Mutating a minibinder against D-aminoacyl-tRNA deacylase

The target is D-aminoacyl-tRNA deacylase from the Terrabacteria group: MLQKVSDGSVDVIDELTGERDPTFEPQRIGVGYVLLVGVEDSDGAKQIAWLAHKISNLRVFEDDNGKMNRSIHDVNGSILSISQFTLYADVRKGNRPSFVKAGSPDHADKVWRQFNETLRAEGLAVKEGRFGAHMRVNLTNDGPVTIIFDTDELGV

The starting binder has 91 residues: GRFPRLLLEVESPKGYRLVWLASFRDFIRALAAISERARGLPPGRATFEFVPPPAEPRVRRYMAAAAREPGVSVADDHAGFLRLLDELLAR

Predicted complex (target, then binder):
Amino acid sequence: MLQKVSDGSVDVIDELTGERDPTFEPQRIGVGYVLLVGVEDSDGAKQIAWLAHKISNLRVFEDDNGKMNRSIHDVNGSILSISQFTLYADVRKGNRPSFVKAGSPDHADKVWRQFNETLRAEGLAVKEGRFGAHMRVNLTNDGPVTIIFDTDELGV
Amino acid sequence: GRFPRLLLEVESPKGYRLVWLASFRDFIRALAAISERARGLPPGRATFEFVPPPAEPRVRRYMAAAAREPGVSVADDHAGFLRLLDELLAR
Repeated sequence: MLQKVSDGSVDVIDELTGERDPTFEPQRIGVGYVLLVGVEDSDGAKQIAWLAHKISNLRVFEDDNGKMNRSIHDVNGSILSISQFTLYADVRKGNRPSFVKAGSPDHADKVWRQFNETLRAEGLAVKEGRFGAHMRVNLTNDGPVTIIFDTDELGV
Repeated sequence: GRFPRLLLEVESPKGYRLVWLASFRDFIRALAAISERARGLPPGRATFEFVPPPAEPRVRRYMAAAAREPGVSVADDHAGFLRLLDELLAR
């Protein structure tokens, strides 16, 4: 999921109390994108490269004539990248099933970090949430741009 | 993949608030609706939080308290959210 914003931020919070985790320095961006990144076990270098290139070249910023002809580069935008890795509710019962209903944590963390580095290699400033943490995200929505990318449906 | 629910809050420039504990699918639809309905209006503020099962009791207590505050509405489903969003944006 990609959300165009005029600003965004993320904190880590305690899931039971809602209090801020002081070990996480809050991450903030101005104009750009907030990304919720979901990673499945089938995702790898091909999906990362395709998605990073798509986001880098996406034209959803208005030019001087009000046309969406500008990319995030044209506005010197930044990315706030947030992993949405979450196991299903049954993980909290202290048992690990022989199979995981969500993707592997280690694979999801690796692919998400590699995706962020691929975005940086394309010249984008990327701020990160904390993988696997309970997070609170604040954003100011900047116009009618909410986009879902699903690499499986796109045949990548 | 199955995702946790999300606590979504939308705040108008005047400080009116709309709160919804949504499924991931409904949350995505809600963000798209905010983007579309706020077109040509001052940008609204949104806050969201992933709510796994251990966090649900805290979040439900928060929502119950918020529902008693002036200028706060709580949605229960997508259709209710859309109606309340239109009201929020008209204020």

The binder's third strand pairs with the target strand carrying Val137 and Leu139. Its first helix lies across target Met1, Gln84, Pro144 and Ile148, and its second helix meets the target loop around Glu15. Nothing here has been assayed, so all structures and effects on binding are a model's predictions. Each mutant is built on the best design so far, the parent, and its mutations carry forward only if it becomes the new parent.

Predicted affinity for F3R+F50E+M63A goes down. Binder Phe50 rests against target Leu36, Ile82 and Gln84, whereas Glu50 keeps only Gln84 and hydrogen bonds to target Thr86. Binder Arg3 just grazes Gln84, and position 63 has no stable contact either way. An acid may suit this partly nonpolar patch poorly, but its effect is not isolated.

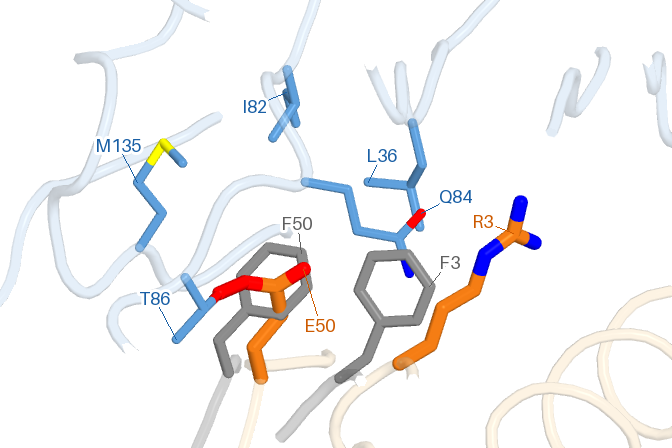
F50E and F3R, with old side chains gray, new ones orange, and target residues including Leu36, Ile82, Gln84 and Thr86 blue. Throughout, dashed lines are the polar contacts of just the one model drawn; the text goes by what most predictions agree on, which may be fewer bonds.

Compared with the parent, R2F+F3T+R58Q has lower modelled affinity. Binder Phe2 gains packing against target Tyr88, but Thr3 lets go of target Gln84, and Gln58 abandons the target loop from Glu15 to Gly18. Any of the three could be responsible.

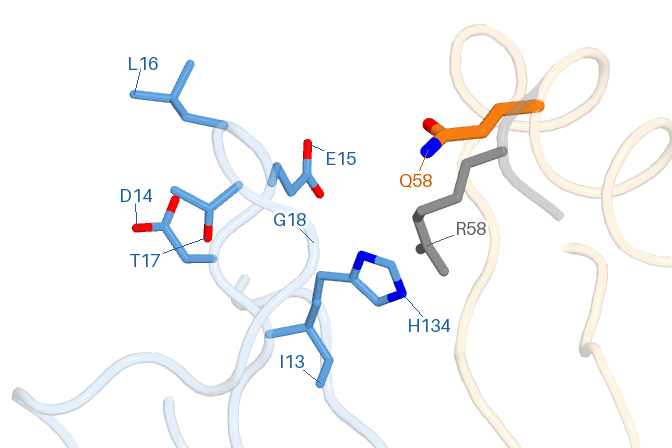
R58Q beside the target stretch from Ile13 to Gly18.

Judged against the parent, F24S+E49Q+A55K weakens predicted binding. Binder Ser24 no longer reaches target Gln84, and neutral Gln49 loses the salt bridge to target Arg136. Binder Lys55 forms a new one with target Glu15, apparently too little to compensate.

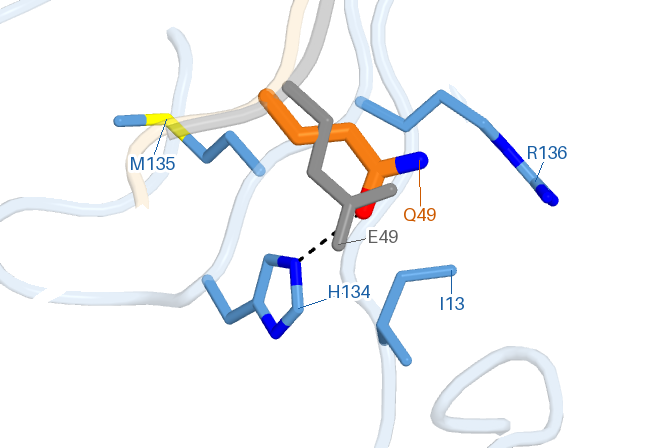
E49Q with target Ile13, His134 and Arg136.

Predicted affinity for S35Y+F50S+P54K falls sharply. The complex has no reliable pose, so the new contacts are unknown. In the parent, binder Ser35 hydrogen bonds to target Asn141 and the Gly143 backbone. A tyrosine might crowd that spot, though the other mutations may also contribute.

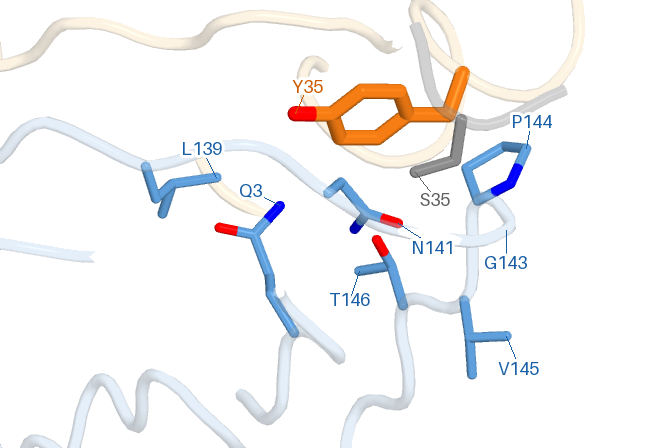
S35Y with target Asn141, Gly143, Pro144 and Thr146.

G44A has much higher computed affinity than the parent and replaces it. Binder Ala44 only brushes the target and loses glycine's backbone hydrogen bond to target Asn141. Meanwhile binder Ile34 settles against Asn141, and binder Arg45 bonds to target Asn138. These contacts hardly explain so large a gain. Alanine allows fewer backbone conformations than glycine, so it may steady the loop leading into the paired strand.

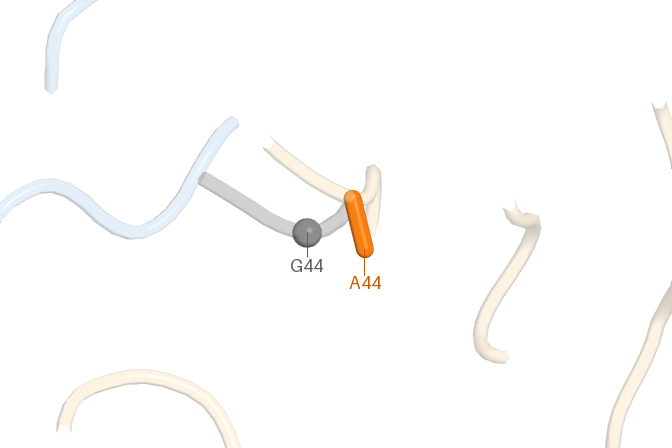
G44A, with no target residue near enough to draw.

Against that parent, L31M+A46I+P54R improves predicted binding and carries forward. Binder Met31 keeps target Met1 and trades Val145 for Gln3. Binder Ile46 retains the backbone pairing with target Leu139 while offering it more nonpolar surface, and Arg54 adds a salt bridge to target Glu15. Binder Ala44 also gains the backbone bond to Asn141. All three mutations could plausibly help.

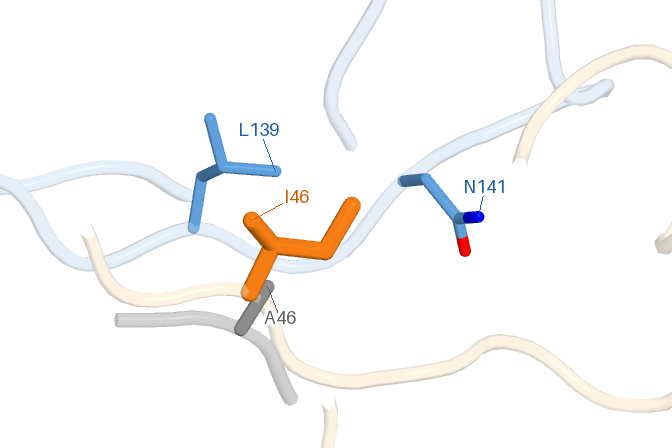
A46I with target Leu139 and Asn141.

Predicted affinity for I46T+F48L+E49H drops steeply. The strands still pair, but binder Thr46 and Leu48 present less nonpolar surface to target Leu139 and Val137. Binder positions 49 and 54 also lose their salt bridges to target Arg136 and Glu15. Backbone pairing alone seems insufficient.

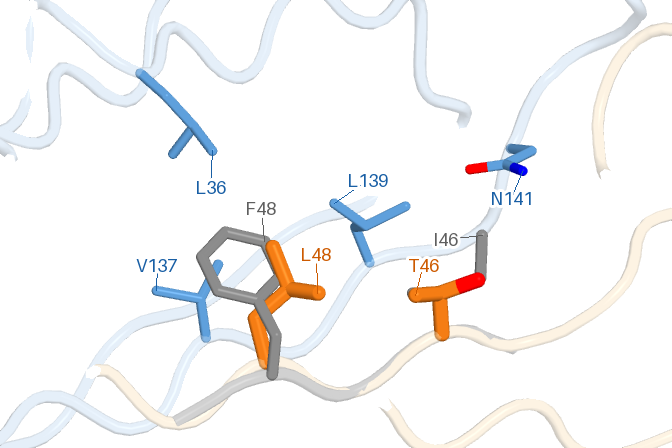
F48L and I46T with target Leu36, Val137 and Leu139.

The modelled affinity of R58A is about the same as the parent's. Binder Ala58 gives up every contact with the target's Glu15 to Gly18 loop, but also removes a positive charge near target Arg136. Perhaps these effects cancel, or neither matters much.

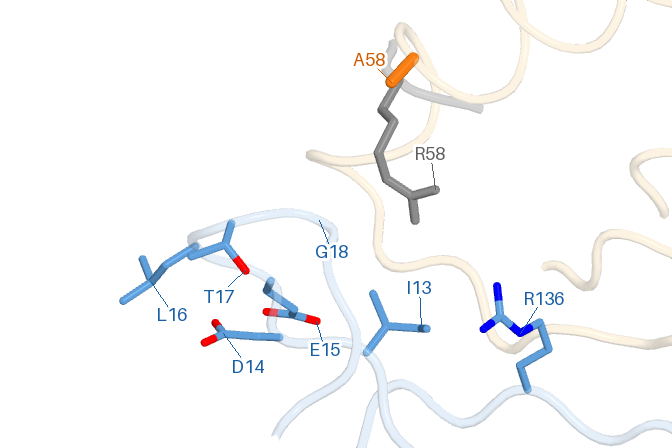
R58A with target Ile13 to Gly18 and Arg136.

Relative to the parent, F24Y+T47L+P53Q leaves predicted binding essentially unchanged. Binder Tyr24 adds a hydrogen bond to target Gln84, Leu47 replaces one to target Asn138 with packing, and Gln53 loses target Tyr88. The trades may simply balance.

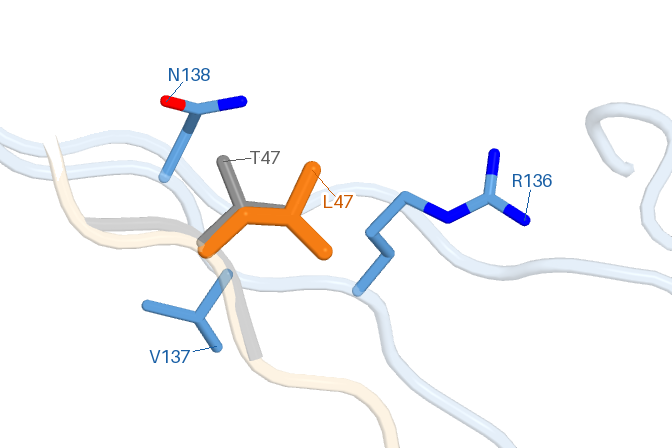
T47L with target Arg136, Val137 and Asn138.

Predicted affinity for M31T+F48Q+F50Y declines, and the pose shifts. Binder Thr31 and Gln48 keep their partners, although Gln48 sets a polar amide against nonpolar target Val137. Binder Tyr50 leaves target Leu36, Ile82 and Gln84 for Thr86, Leu87 and His134, and hydrogen bonds to target Asp90. With so much moving, no single cause stands out.

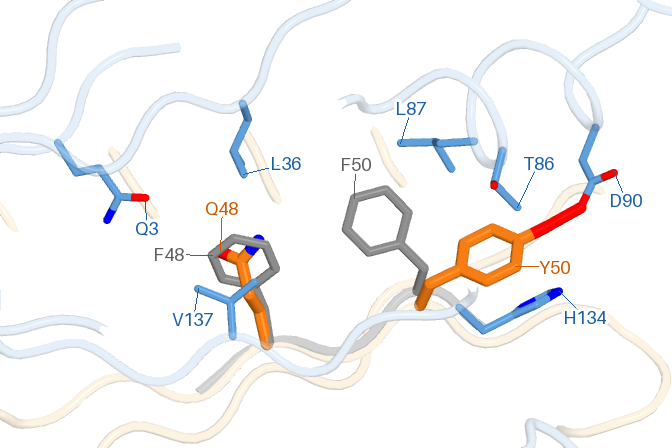
F50Y and F48Q with target Leu36, Thr86, Leu87, Asp90 and Val137.

A38V roughly matches the parent in computed affinity. Binder Ala38 leans on target Pro144, while valine only skims target Asn141, suggesting that the Pro144 contact here contributes little.

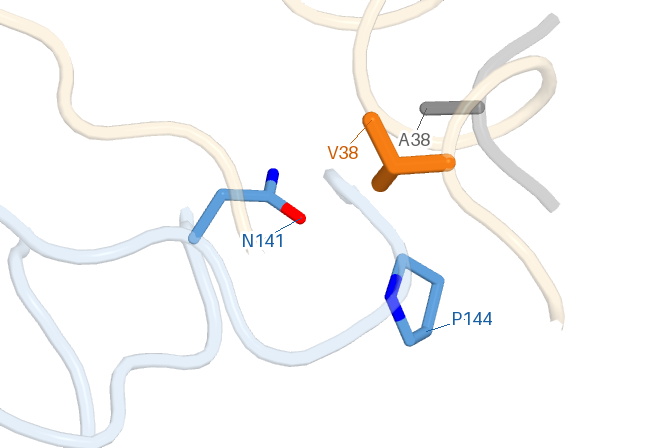
A38V with target Asn141 and Pro144.

Judged against the parent, F3P+A44L+F50R strengthens predicted binding and becomes the new parent. Binder Pro3 makes no lasting contact, and Leu44 preserves the backbone bonds to target Asn141. Binder Arg50 exchanges the phenylalanine's packing and its backbone bond to target Met135 for a hydrogen bond to target His134, while binder Phe27 picks up target Leu36. The contacts do not clearly explain the gain, but position 50 evidently need not be aromatic.

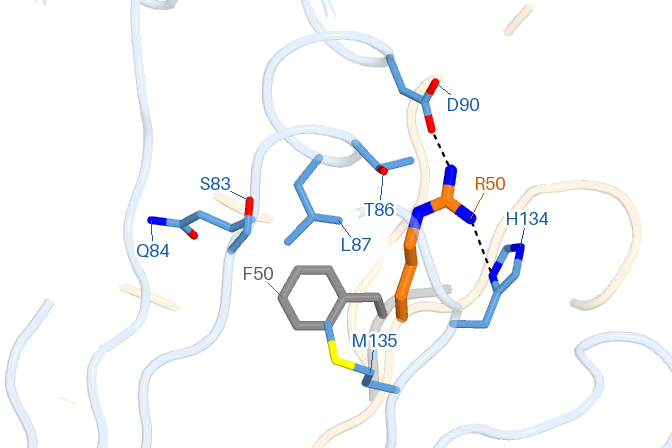
F50R with target Gln84, Asp90, His134 and Met135.

Predicted affinity for E49Y stays about level. Binder Tyr49 still lies against target Ile13 and Arg136 without glutamate's salt bridge, so the ring's packing may stand in for the charge pair.

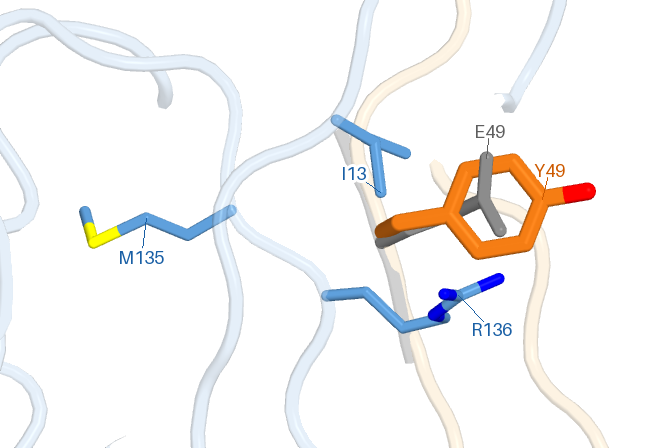
E49Y with target Ile13, Met135 and Arg136.

Compared with the parent, A32L has much the same expected affinity. Binder Leu32 reaches target Thr146 and Ile148, which alanine only grazes, yet the added contact brings no clear benefit.

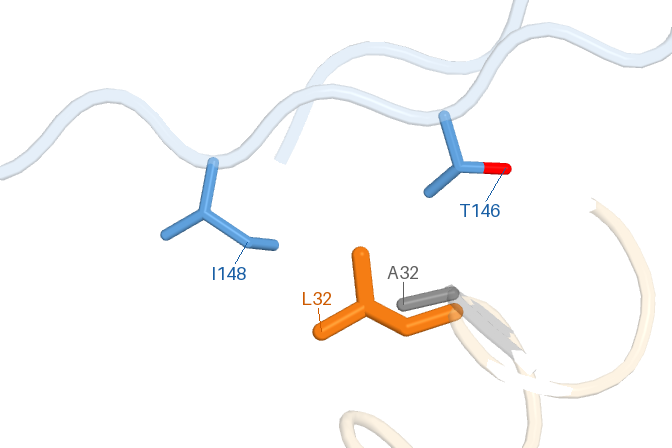
A32L with target Thr146 and Ile148.

Set against the parent, P3A+L6F+R45D makes little difference to predicted binding. Binder Asp45 keeps a hydrogen bond to target Thr140 but loses Asn138, Leu139 and the salt bridge to Asp7. Binder Ala3 stays off the interface, while Phe6 newly meets target Gln84, possibly offsetting those losses.

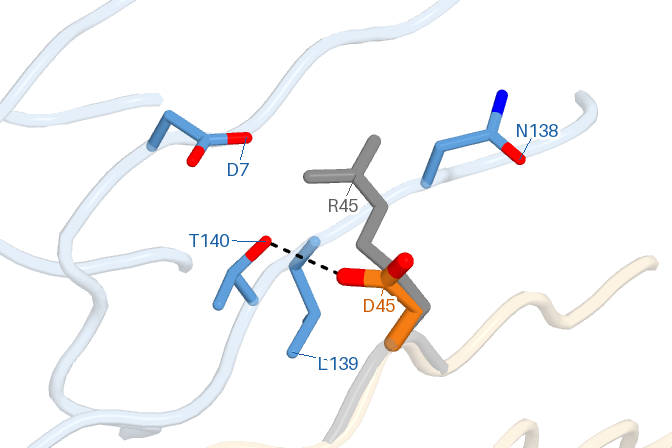
R45D with target Asp7, Asn138, Leu139 and Thr140.

Predicted affinity for S35L goes down sharply. Binder Leu35 touches target Asn141, Pro144 and Thr146 but cannot make serine's hydrogen bond to Thr146, and binder Met31 loses target Gln3. This site probably needs a small polar residue, which also fits the earlier mutant containing S35Y.

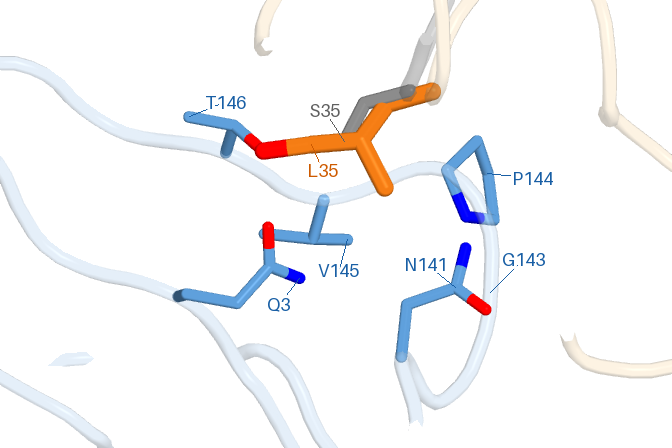
S35L with target Gln3, Asn141, Pro144 and Thr146.

The best design is the F3P+A44L+F50R mutant, which also carries L31M+A46I+P54R and is predicted to bind far better than the start: GRPPRLLLEVESPKGYRLVWLASFRDFIRAMAAISERARGLPPLRITFERVPPRAEPRVRRYMAAAAREPGVSVADDHAGFLRLLDELLAR

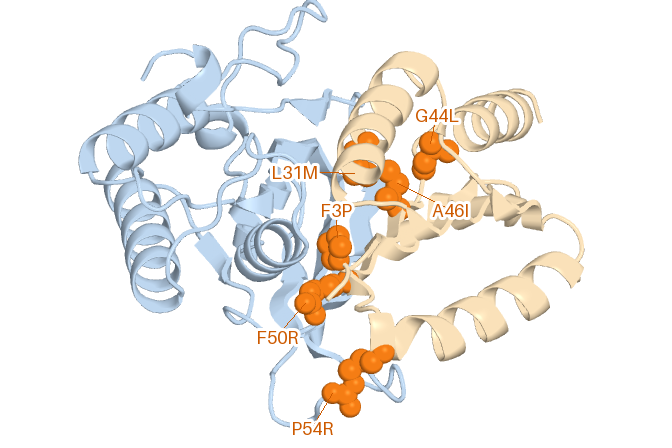
The final complex, with the target pale blue, the binder pale orange, and side chains that differ from the start as orange spheres.

For this target, the predictions favor a binder strand paired along target Val137 to Leu139, with substantial nonpolar side chains such as Ile46 and Phe48, entered through a loop with alanine or leucine rather than glycine at 44. On the first helix, they favor small, hydrogen-bonding Ser35, alongside nonpolar Phe27, Ile28 and Met31 over target Met1. The evidence is cleanest at binder positions 35 and 44, where single mutations have large predicted effects.

Binder Arg54 facing target Glu15 and Arg50 facing target His134 are also favored, though only as parts of combined mutations. Binder position 49 accepts glutamate or tyrosine, and 32, 38 and 58 tolerate the single changes tried. The predictions argue against bulk at 35 and, less directly, against smaller or more polar residues at 46 and 48, or glutamate, serine or tyrosine at 50.